The target is a bacterial low molecular weight phosphatase family protein.

Target sequence: MKTVLFLCSGNYYRSRFAEEYFNHLAREQECDWRAESRGLVADRPNGNVGPMSPLAQAALRAQGIATPAAPRAPQQVTAGELATATVVIALKEAEHRPMLARRFPEYEDEVVYWTVHDLDVATADQVLPALAGAVAELLAQLCRADQGVNKDLTPAKHLLNNSAAQ

Starting minibinder sequence: MFSDYRRTFREIKRELSKDGDIPKNPIPVTASMIVKQFRRNRGAKEVVFLVGGKRVVVRNRRDFRRLLREVRRELRRQQ

The two are predicted to dock like this:
């Protein structure tokens, strides 16, 4: 299972929507990808109420996407998760690159950066459609890559260098 | 083979961007996945990639350049 890791600051709003929307689309298209999300600064007080933004939950419901009745709390990203994910996407470069530079400098220049605004400069009616479009385009790219690569192969484990190094 | 993955990531993006016939949007994600394969196999004598159903074995810089040629070809084919 290949993974996308979406990052925002608090793992409360933008990255939570991206995760759920990606997974919805991946299920609909039977694409062998899964998204997770984390926060770059989710380990500090920030004034957020509840485990997940009501705006993100409402937007997902409006798309017909079920979310858990008791959503998980925001989670701080670890170095292990940055290393393990197949693709790591930070949703707003101007905001998230400095956070990565401070906490995970080895990843600052190899994370994929998007330019999805937060509510400080745009409304939810602007932010979530832009984010949804970017997520859909990403999934289309990843599904195309799988179709071009995997038709003749079964397990990814046969491609590990250790099996070829003998 | 590679010890500076930040430099390698930038190099891959640059090399894939040189071909005007390849769409720009898939390049950052593609470069990220290539670097991750090298990072996951740090210390190995060779790293194997699957590009468009073709096995590409990378042992040195020459093989790495061949990998990037195969990736460019595959990105062009997929558009």

Every structure here is computed, and every verdict on binding comes from assessing those predicted interfaces, with nothing measured.

## Mutant 1: R6I, G52Q

Is the binder carrying R6I and G52Q predicted to bind more strongly?

Prediction: No, it is much weaker. Binder R6, in the first helix, forms a salt bridge with target D109, while loop residue G52 only grazes target G148 and V149. Isoleucine offers the acid no polar partner, and glutamine adds bulk to the loop. Either could matter, but the mutant has no reliable pose to inspect. The starting design remains the parent sequence, the best so far and the basis for the next edits.

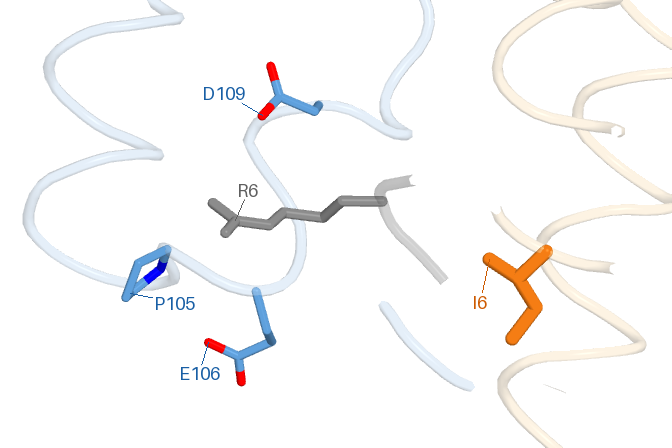
R6I, overlaid on the parent's pose near target P105, E106 and D109, with the old side chain gray, the new one orange and target residues blue. These views use one predicted model apiece and draw its polar contacts as dashes; the text goes by what most predictions agree on, which may be fewer bonds.

## Mutant 2: F9K, L50E

Do F9K and L50E leave modelled binding unchanged?

Prediction: No, binding goes up. Binder F9 rests against target D109 and E110, whereas K9 hydrogen-bonds to the backbone of D109, E110 and V111. An amine plausibly suits these carbonyl oxygens better than a ring does. On the binder's first strand, E50 replaces a barely engaged leucine and hydrogen-bonds to target N162. The pose shifts, giving binder K36 a salt bridge with target E110 at the cost of some packing by binder P28 and M33. The edits share the credit, and this mutant becomes the parent sequence.

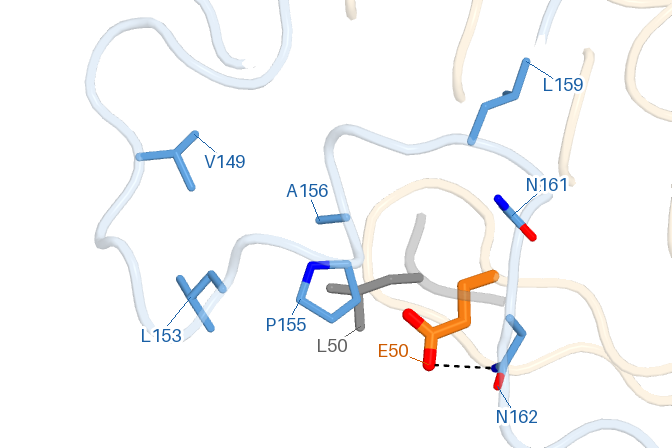
L50E among target residues including L153, L159 and N162.

## Mutant 3: K36L, R39K, R40M

Is predicted binding worse or better with K36L, R39K and R40M?

Prediction: Far worse. All three sit in the binder's second helix. K36 and R39 form salt bridges with target E110, and the trio hydrogen-bonds to the target backbone: K36 at L82 and A85, R39 at E106, and R40 at A83 through A85. Leucine and methionine side chains cannot make such bonds, which may explain why no dependable pose emerges. The parent sequence stays.

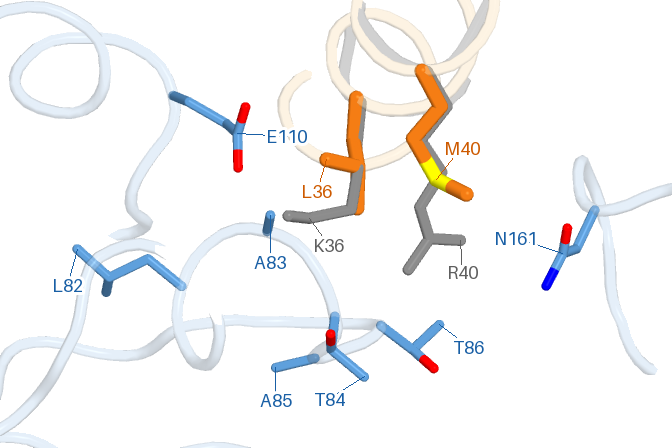
K36L and R40M, overlaid on the parent's pose near target L82 through T86 and E110.

## Mutant 4: R39Q, E46L, L67A

Does the R39Q, E46L, L67A mutant make a stronger binder?

Prediction: No, a much weaker one. Binder Q39 still lies against target Y107 and E110, but lacks arginine's salt bridge with E110 and hydrogen bond to the E106 backbone. The lost charge is a plausible cause. Binder positions 46 and 67 make no steady target contact before or after, though alanine at 67 could loosen the binder's own fold. The edits are dropped.

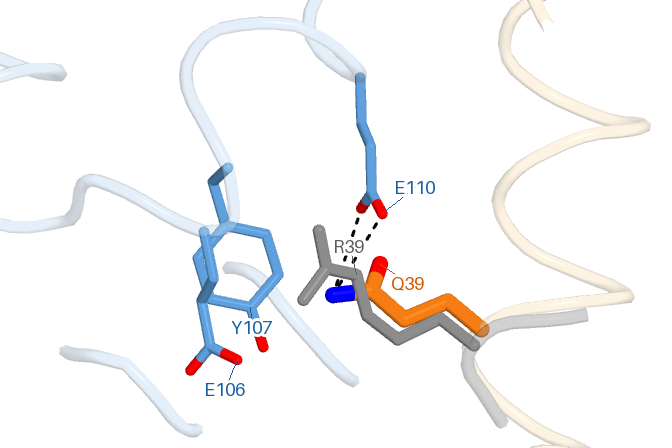
R39Q beside target E106, Y107 and E110.

## Mutant 5: R6K, E50Y, V51M

Do R6K, E50Y and V51M leave predicted binding where it is?

Prediction: No, it falls sharply. Binder K6 packs against target D109, as R6 does. The clearer changes are on the strand: binder Y50 gives up glutamate's hydrogen bond to target N162 and leans on L159, while binder M51 loses valine's contact with L159. The larger side chains may fit poorly here, and the pose shifts. None is carried forward.

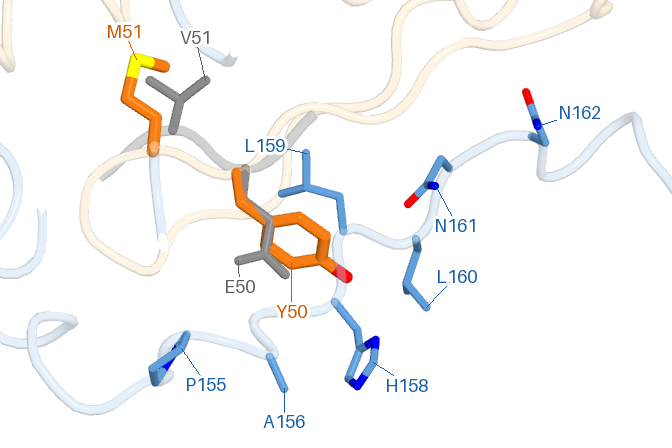
E50Y and V51M near target L159, L160 and N162.

## Mutant 6: V35I, F49L, E50Y

Is modelled binding worse or better with V35I, F49L and E50Y?

Prediction: Much worse, with no trustworthy pose. In the parent sequence, binder V35 brushes target E110, F49 packs against L160, and E50 hydrogen-bonds to N162. Tyrosine at 50 now appears in two weaker mutants, which makes it a suspect, but it is never tested alone. We keep the parent sequence.

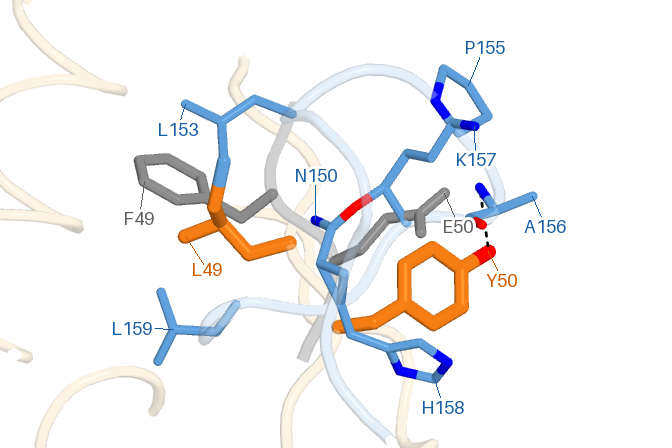
E50Y and F49L near target L153, P155 and L159.

## Mutant 7: K36N, V48T, G53Y

Is the mutant with K36N, V48T and G53Y a stronger binder?

Prediction: No, it is far weaker, and its placement is uncertain. Binder V48 hardly meets the target and G53 has no steady contact. K36, by contrast, reaches both the backbone of target L82 and A85 and the charge of E110. Asparagine is polar but short and neutral, so it probably cannot do both jobs. These edits are set aside.

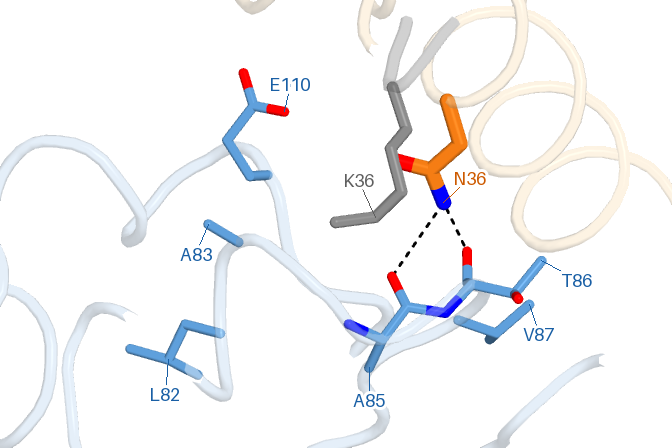
K36N near target L82, A85, T86 and E110.

## Mutant 8: K9F, T30S, V48L

Do K9F, T30S and V48L leave computed binding unchanged?

Prediction: No, it goes down steeply. Binder F9 packs against target D109 and E110 but cannot make lysine's backbone hydrogen bonds. As the pose shifts, binder K36 also loses its salt bridge with E110. Binder positions 30 and 48 have only marginal contacts to lose. This partial reversal of mutant 2 suggests that K9 matters, and the parent sequence stands.

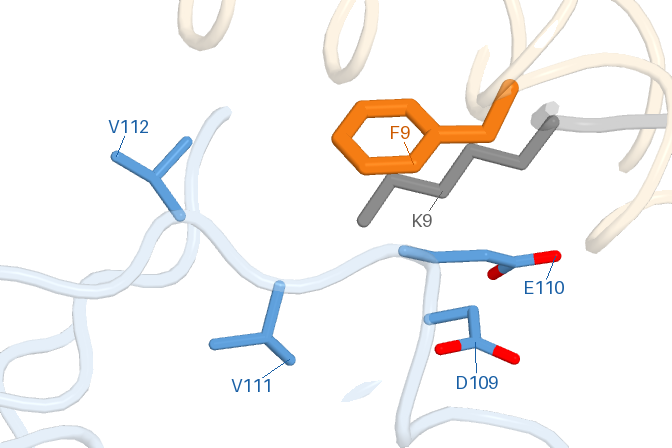
K9F beside target D109 through V112.

## Mutant 9: R40Y, N41D, F49W

Is binding expected to be worse or better with R40Y, N41D and F49W?

Prediction: Worse by a wide margin. Binder R40 hydrogen-bonds to the backbone of target A83, T84 and A85, an arrangement tyrosine is unlikely to reproduce. N41D adds negative charge at a site that skims target A165 and Q166, and F49W enlarges a ring that rests on target L160. Without a credible pose, we cannot apportion blame. The edits are discarded.

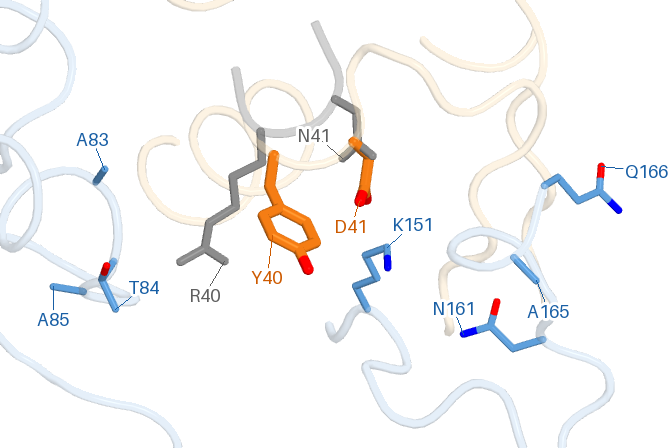
R40Y and N41D near target A83 through A85, A165 and Q166.

## Mutant 10: K9Y, M33W

Do K9Y and M33W give a stronger binder?

Prediction: No, a far weaker one that finds no settled pose. Tyrosine removes the amine that binder K9 presents to the backbone of target D109 through V111. Tryptophan puts a rigid double ring where flexible binder M33 meets target V87. Lost hydrogen bonds, crowding or both could be responsible. The parent sequence is retained.

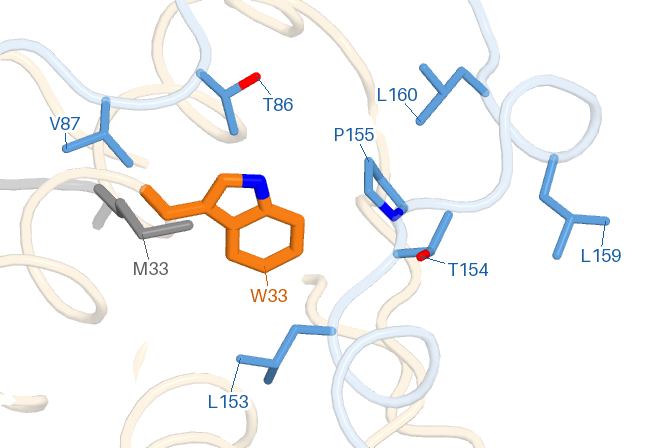
M33W near target T86, V87, L153 and P155.

## Mutant 11: M33F, K36R

Is modelled binding unchanged by M33F and K36R?

Prediction: No, it drops a long way. Binder F33 packs against target P155 instead of V87. Binder R36 hydrogen-bonds to the backbone of target A83, A85 and T86, but lacks lysine's salt bridge with E110, which binder R40 picks up. In the shifted pose, binder R39 loses its packing on target Y107. Keeping the charge and the hydrophobic character apparently does not preserve the fit. Neither edit is kept.

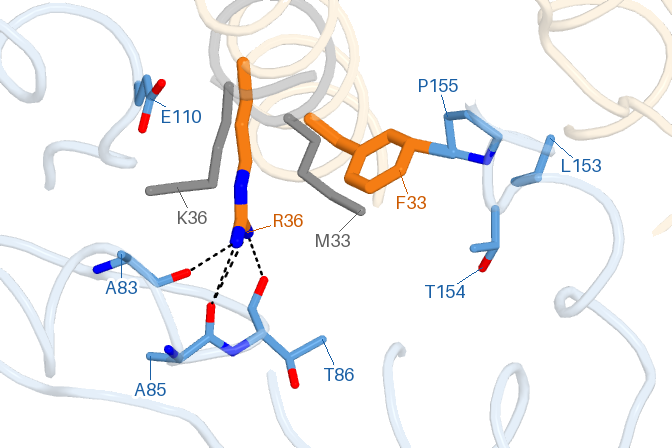
K36R and M33F near target A83, A85, T86, E110 and P155.

## Mutant 12: K24P, P28D, R61E

Is predicted binding worse or better with K24P, P28D and R61E?

Prediction: Better. Binder D28, early in the second helix, packs against target V112, which proline only grazes. Binder positions 24 and 61 have no steady target contact either way. The pose shifts so that binder T30 hydrogen-bonds to target Q141 and binder K9 packs against E110, while binder M33 and E50 lose some packing. Proline and aspartate often suit the start of a helix, so the benefit may be indirect. All three edits enter the parent sequence.

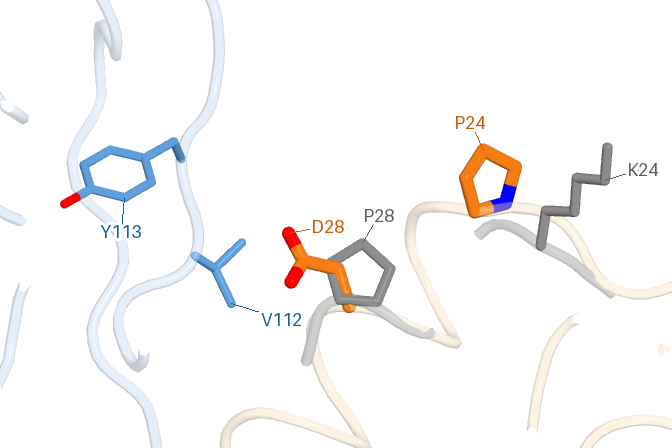
P28D and K24P with target V112 and Y113.

## Mutant 13: K36P, E46L, V48I

Is the K36P, E46L, V48I mutant a stronger binder?

Prediction: No, it is much weaker. Binder P36 still touches target E110, but the salt bridge and the backbone bonds to L82 and A85 vanish, and proline may distort the helix. Binder K9, T30 and S32 each lose a hydrogen bond too. Binder L46 and I48 gain packing against target L160 and L159, which apparently cannot compensate. The parent sequence stays.

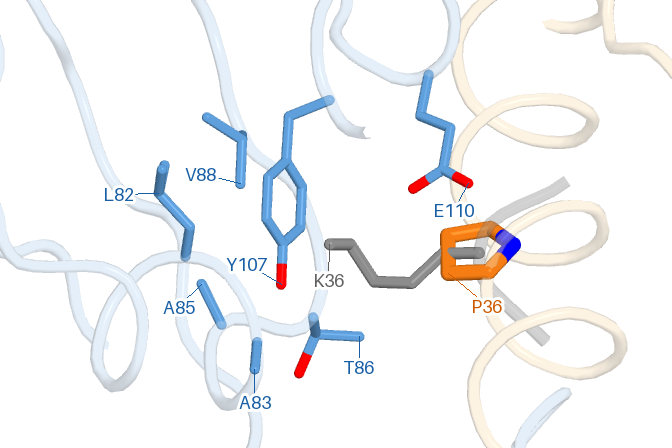
K36P near target L82, A85, T86 and E110.

## Mutant 14: K9L, A44V, V48I

Do K9L, A44V and V48I leave predicted binding as it is?

Prediction: No, it declines greatly, and no convincing pose remains. Binder A44 has no steady target contact and V48 only slight ones. That points toward K9L, since leucine, like phenylalanine, cannot hydrogen-bond to the backbone of target D109 through V111. The edits are left behind.

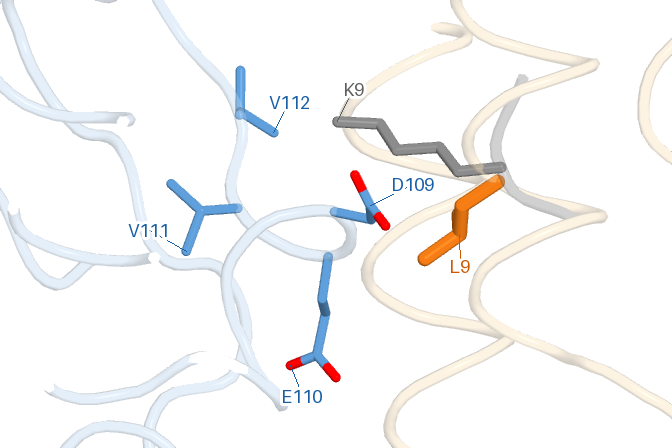
K9L beside target D109 through V112.

## Mutant 15: D28E, V29R

Is computed binding worse or better with D28E and V29R?

Prediction: Far worse, with the binder's position unresolved. Binder V29 nestles against target L138 and Q141, and arginine would bring a long, charged side chain to that partly hydrophobic spot. D28E also lengthens the binder side chain beside target V112. Crowding is a reasonable guess, and the parent sequence is unchanged.

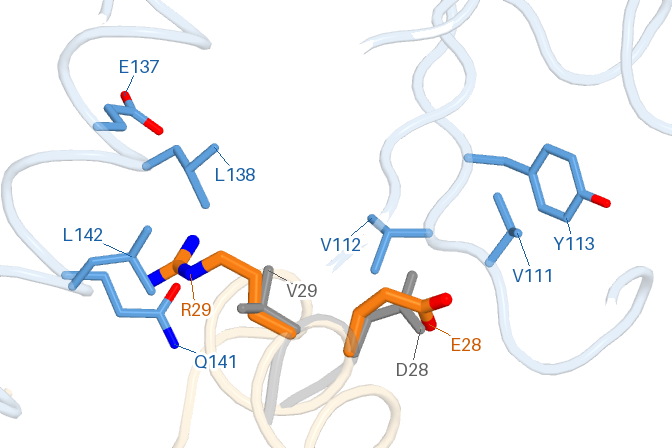
V29R and D28E, overlaid on the parent's pose near target V112, L138 and Q141.

## Mutant 16: V29M, S32V

Do V29M and S32V make the binder stronger?

Prediction: No, much weaker, and without a reliable pose. Methionine keeps binder position 29 hydrophobic but is longer than the valine that fits against target L138 and Q141. S32V removes the binder hydroxyl that bonds to the backbone of target E110. Either could upset a close fit, and neither is adopted.

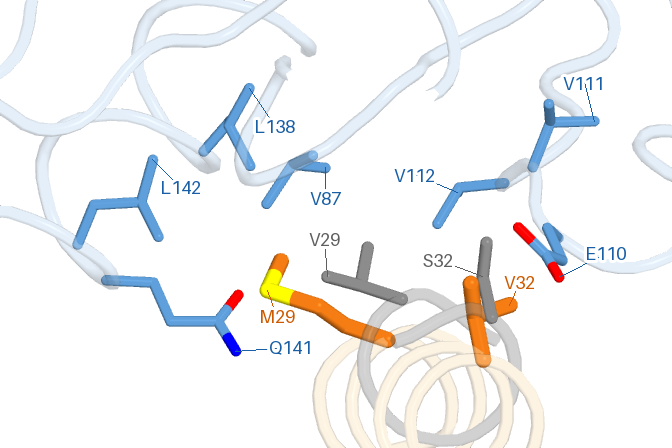
V29M and S32V near target E110, V112, L138 and Q141.

## Mutant 17: R6T, T8L, N25M

Do R6T, T8L and N25M leave modelled binding unchanged?

Prediction: No, binding goes up. Binder T6 replaces the salt bridge to target D109 with a hydrogen bond, so a positive charge is not required there. Binder M25 packs against target E137 and L138, where asparagine makes little contact, and L8 has no steady contact. The pose shifts: binder M33 gains packing on target W33, while binder K36 and R40 give up some contacts. The added hydrophobic packing may help, though no edit is isolated. All three are kept.

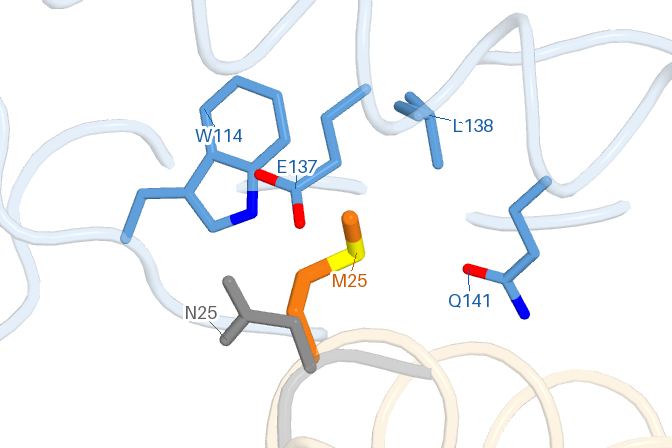
N25M near target W114, E137, L138 and Q141.

## What the predictions favor

Mutant 17 is the best design overall, with a confidently modelled interface and far better predicted binding than the start. It carries R6T, T8L, F9K, K24P, N25M, P28D, L50E and R61E.

Final sequence: MFSDYTRLKREIKRELSKDGDIPPMPIDVTASMIVKQFRRNRGAKEVVFEVGGKRVVVRNERDFRRLLREVRRELRRQQ

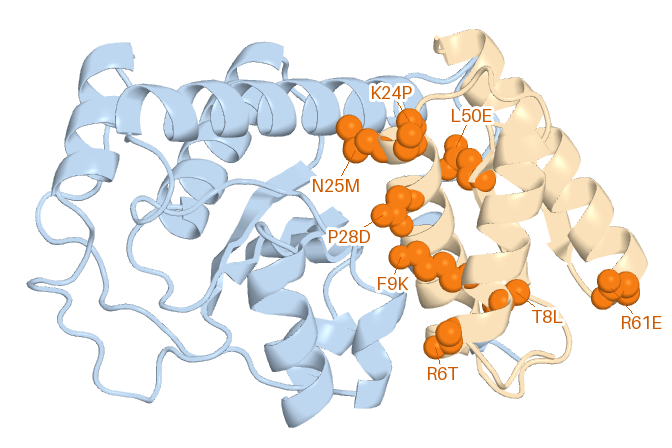
The final complex, with the target pale blue, the binder pale orange and side chains that differ from the start as orange spheres.

Every mutant combines edits, so preferences at single positions are inferences. The predictions favor positive side chains around the target's acidic stretch and exposed backbone. Binder K9 bonds to the backbone of D109 through V111, while K36 and R39 form salt bridges with E110 and reach the backbone at L82, A85 and E106. Small hydroxyl-bearing residues complete the network: binder T6 to target D109, S32 to the E110 backbone, and T30 to Q141.

Alongside, they favor modestly sized hydrophobic side chains: binder M25 against target E137 and L138, V29 against V112, L138 and Q141, and M33 against W33, T86 and L142. Binder P26 and D28 add packing on target Q141 and V112.

They disfavor replacing binder K9, K36 or R39, even with another positive residue at the latter two, as well as longer side chains at 29 and aromatic rings at 33. Mutants that replace binder R40 also fare poorly, although it is not among the final design's main contacts. New hydrophobic contacts with target L159 and L160 appear to be a poor trade for the polar network around E110.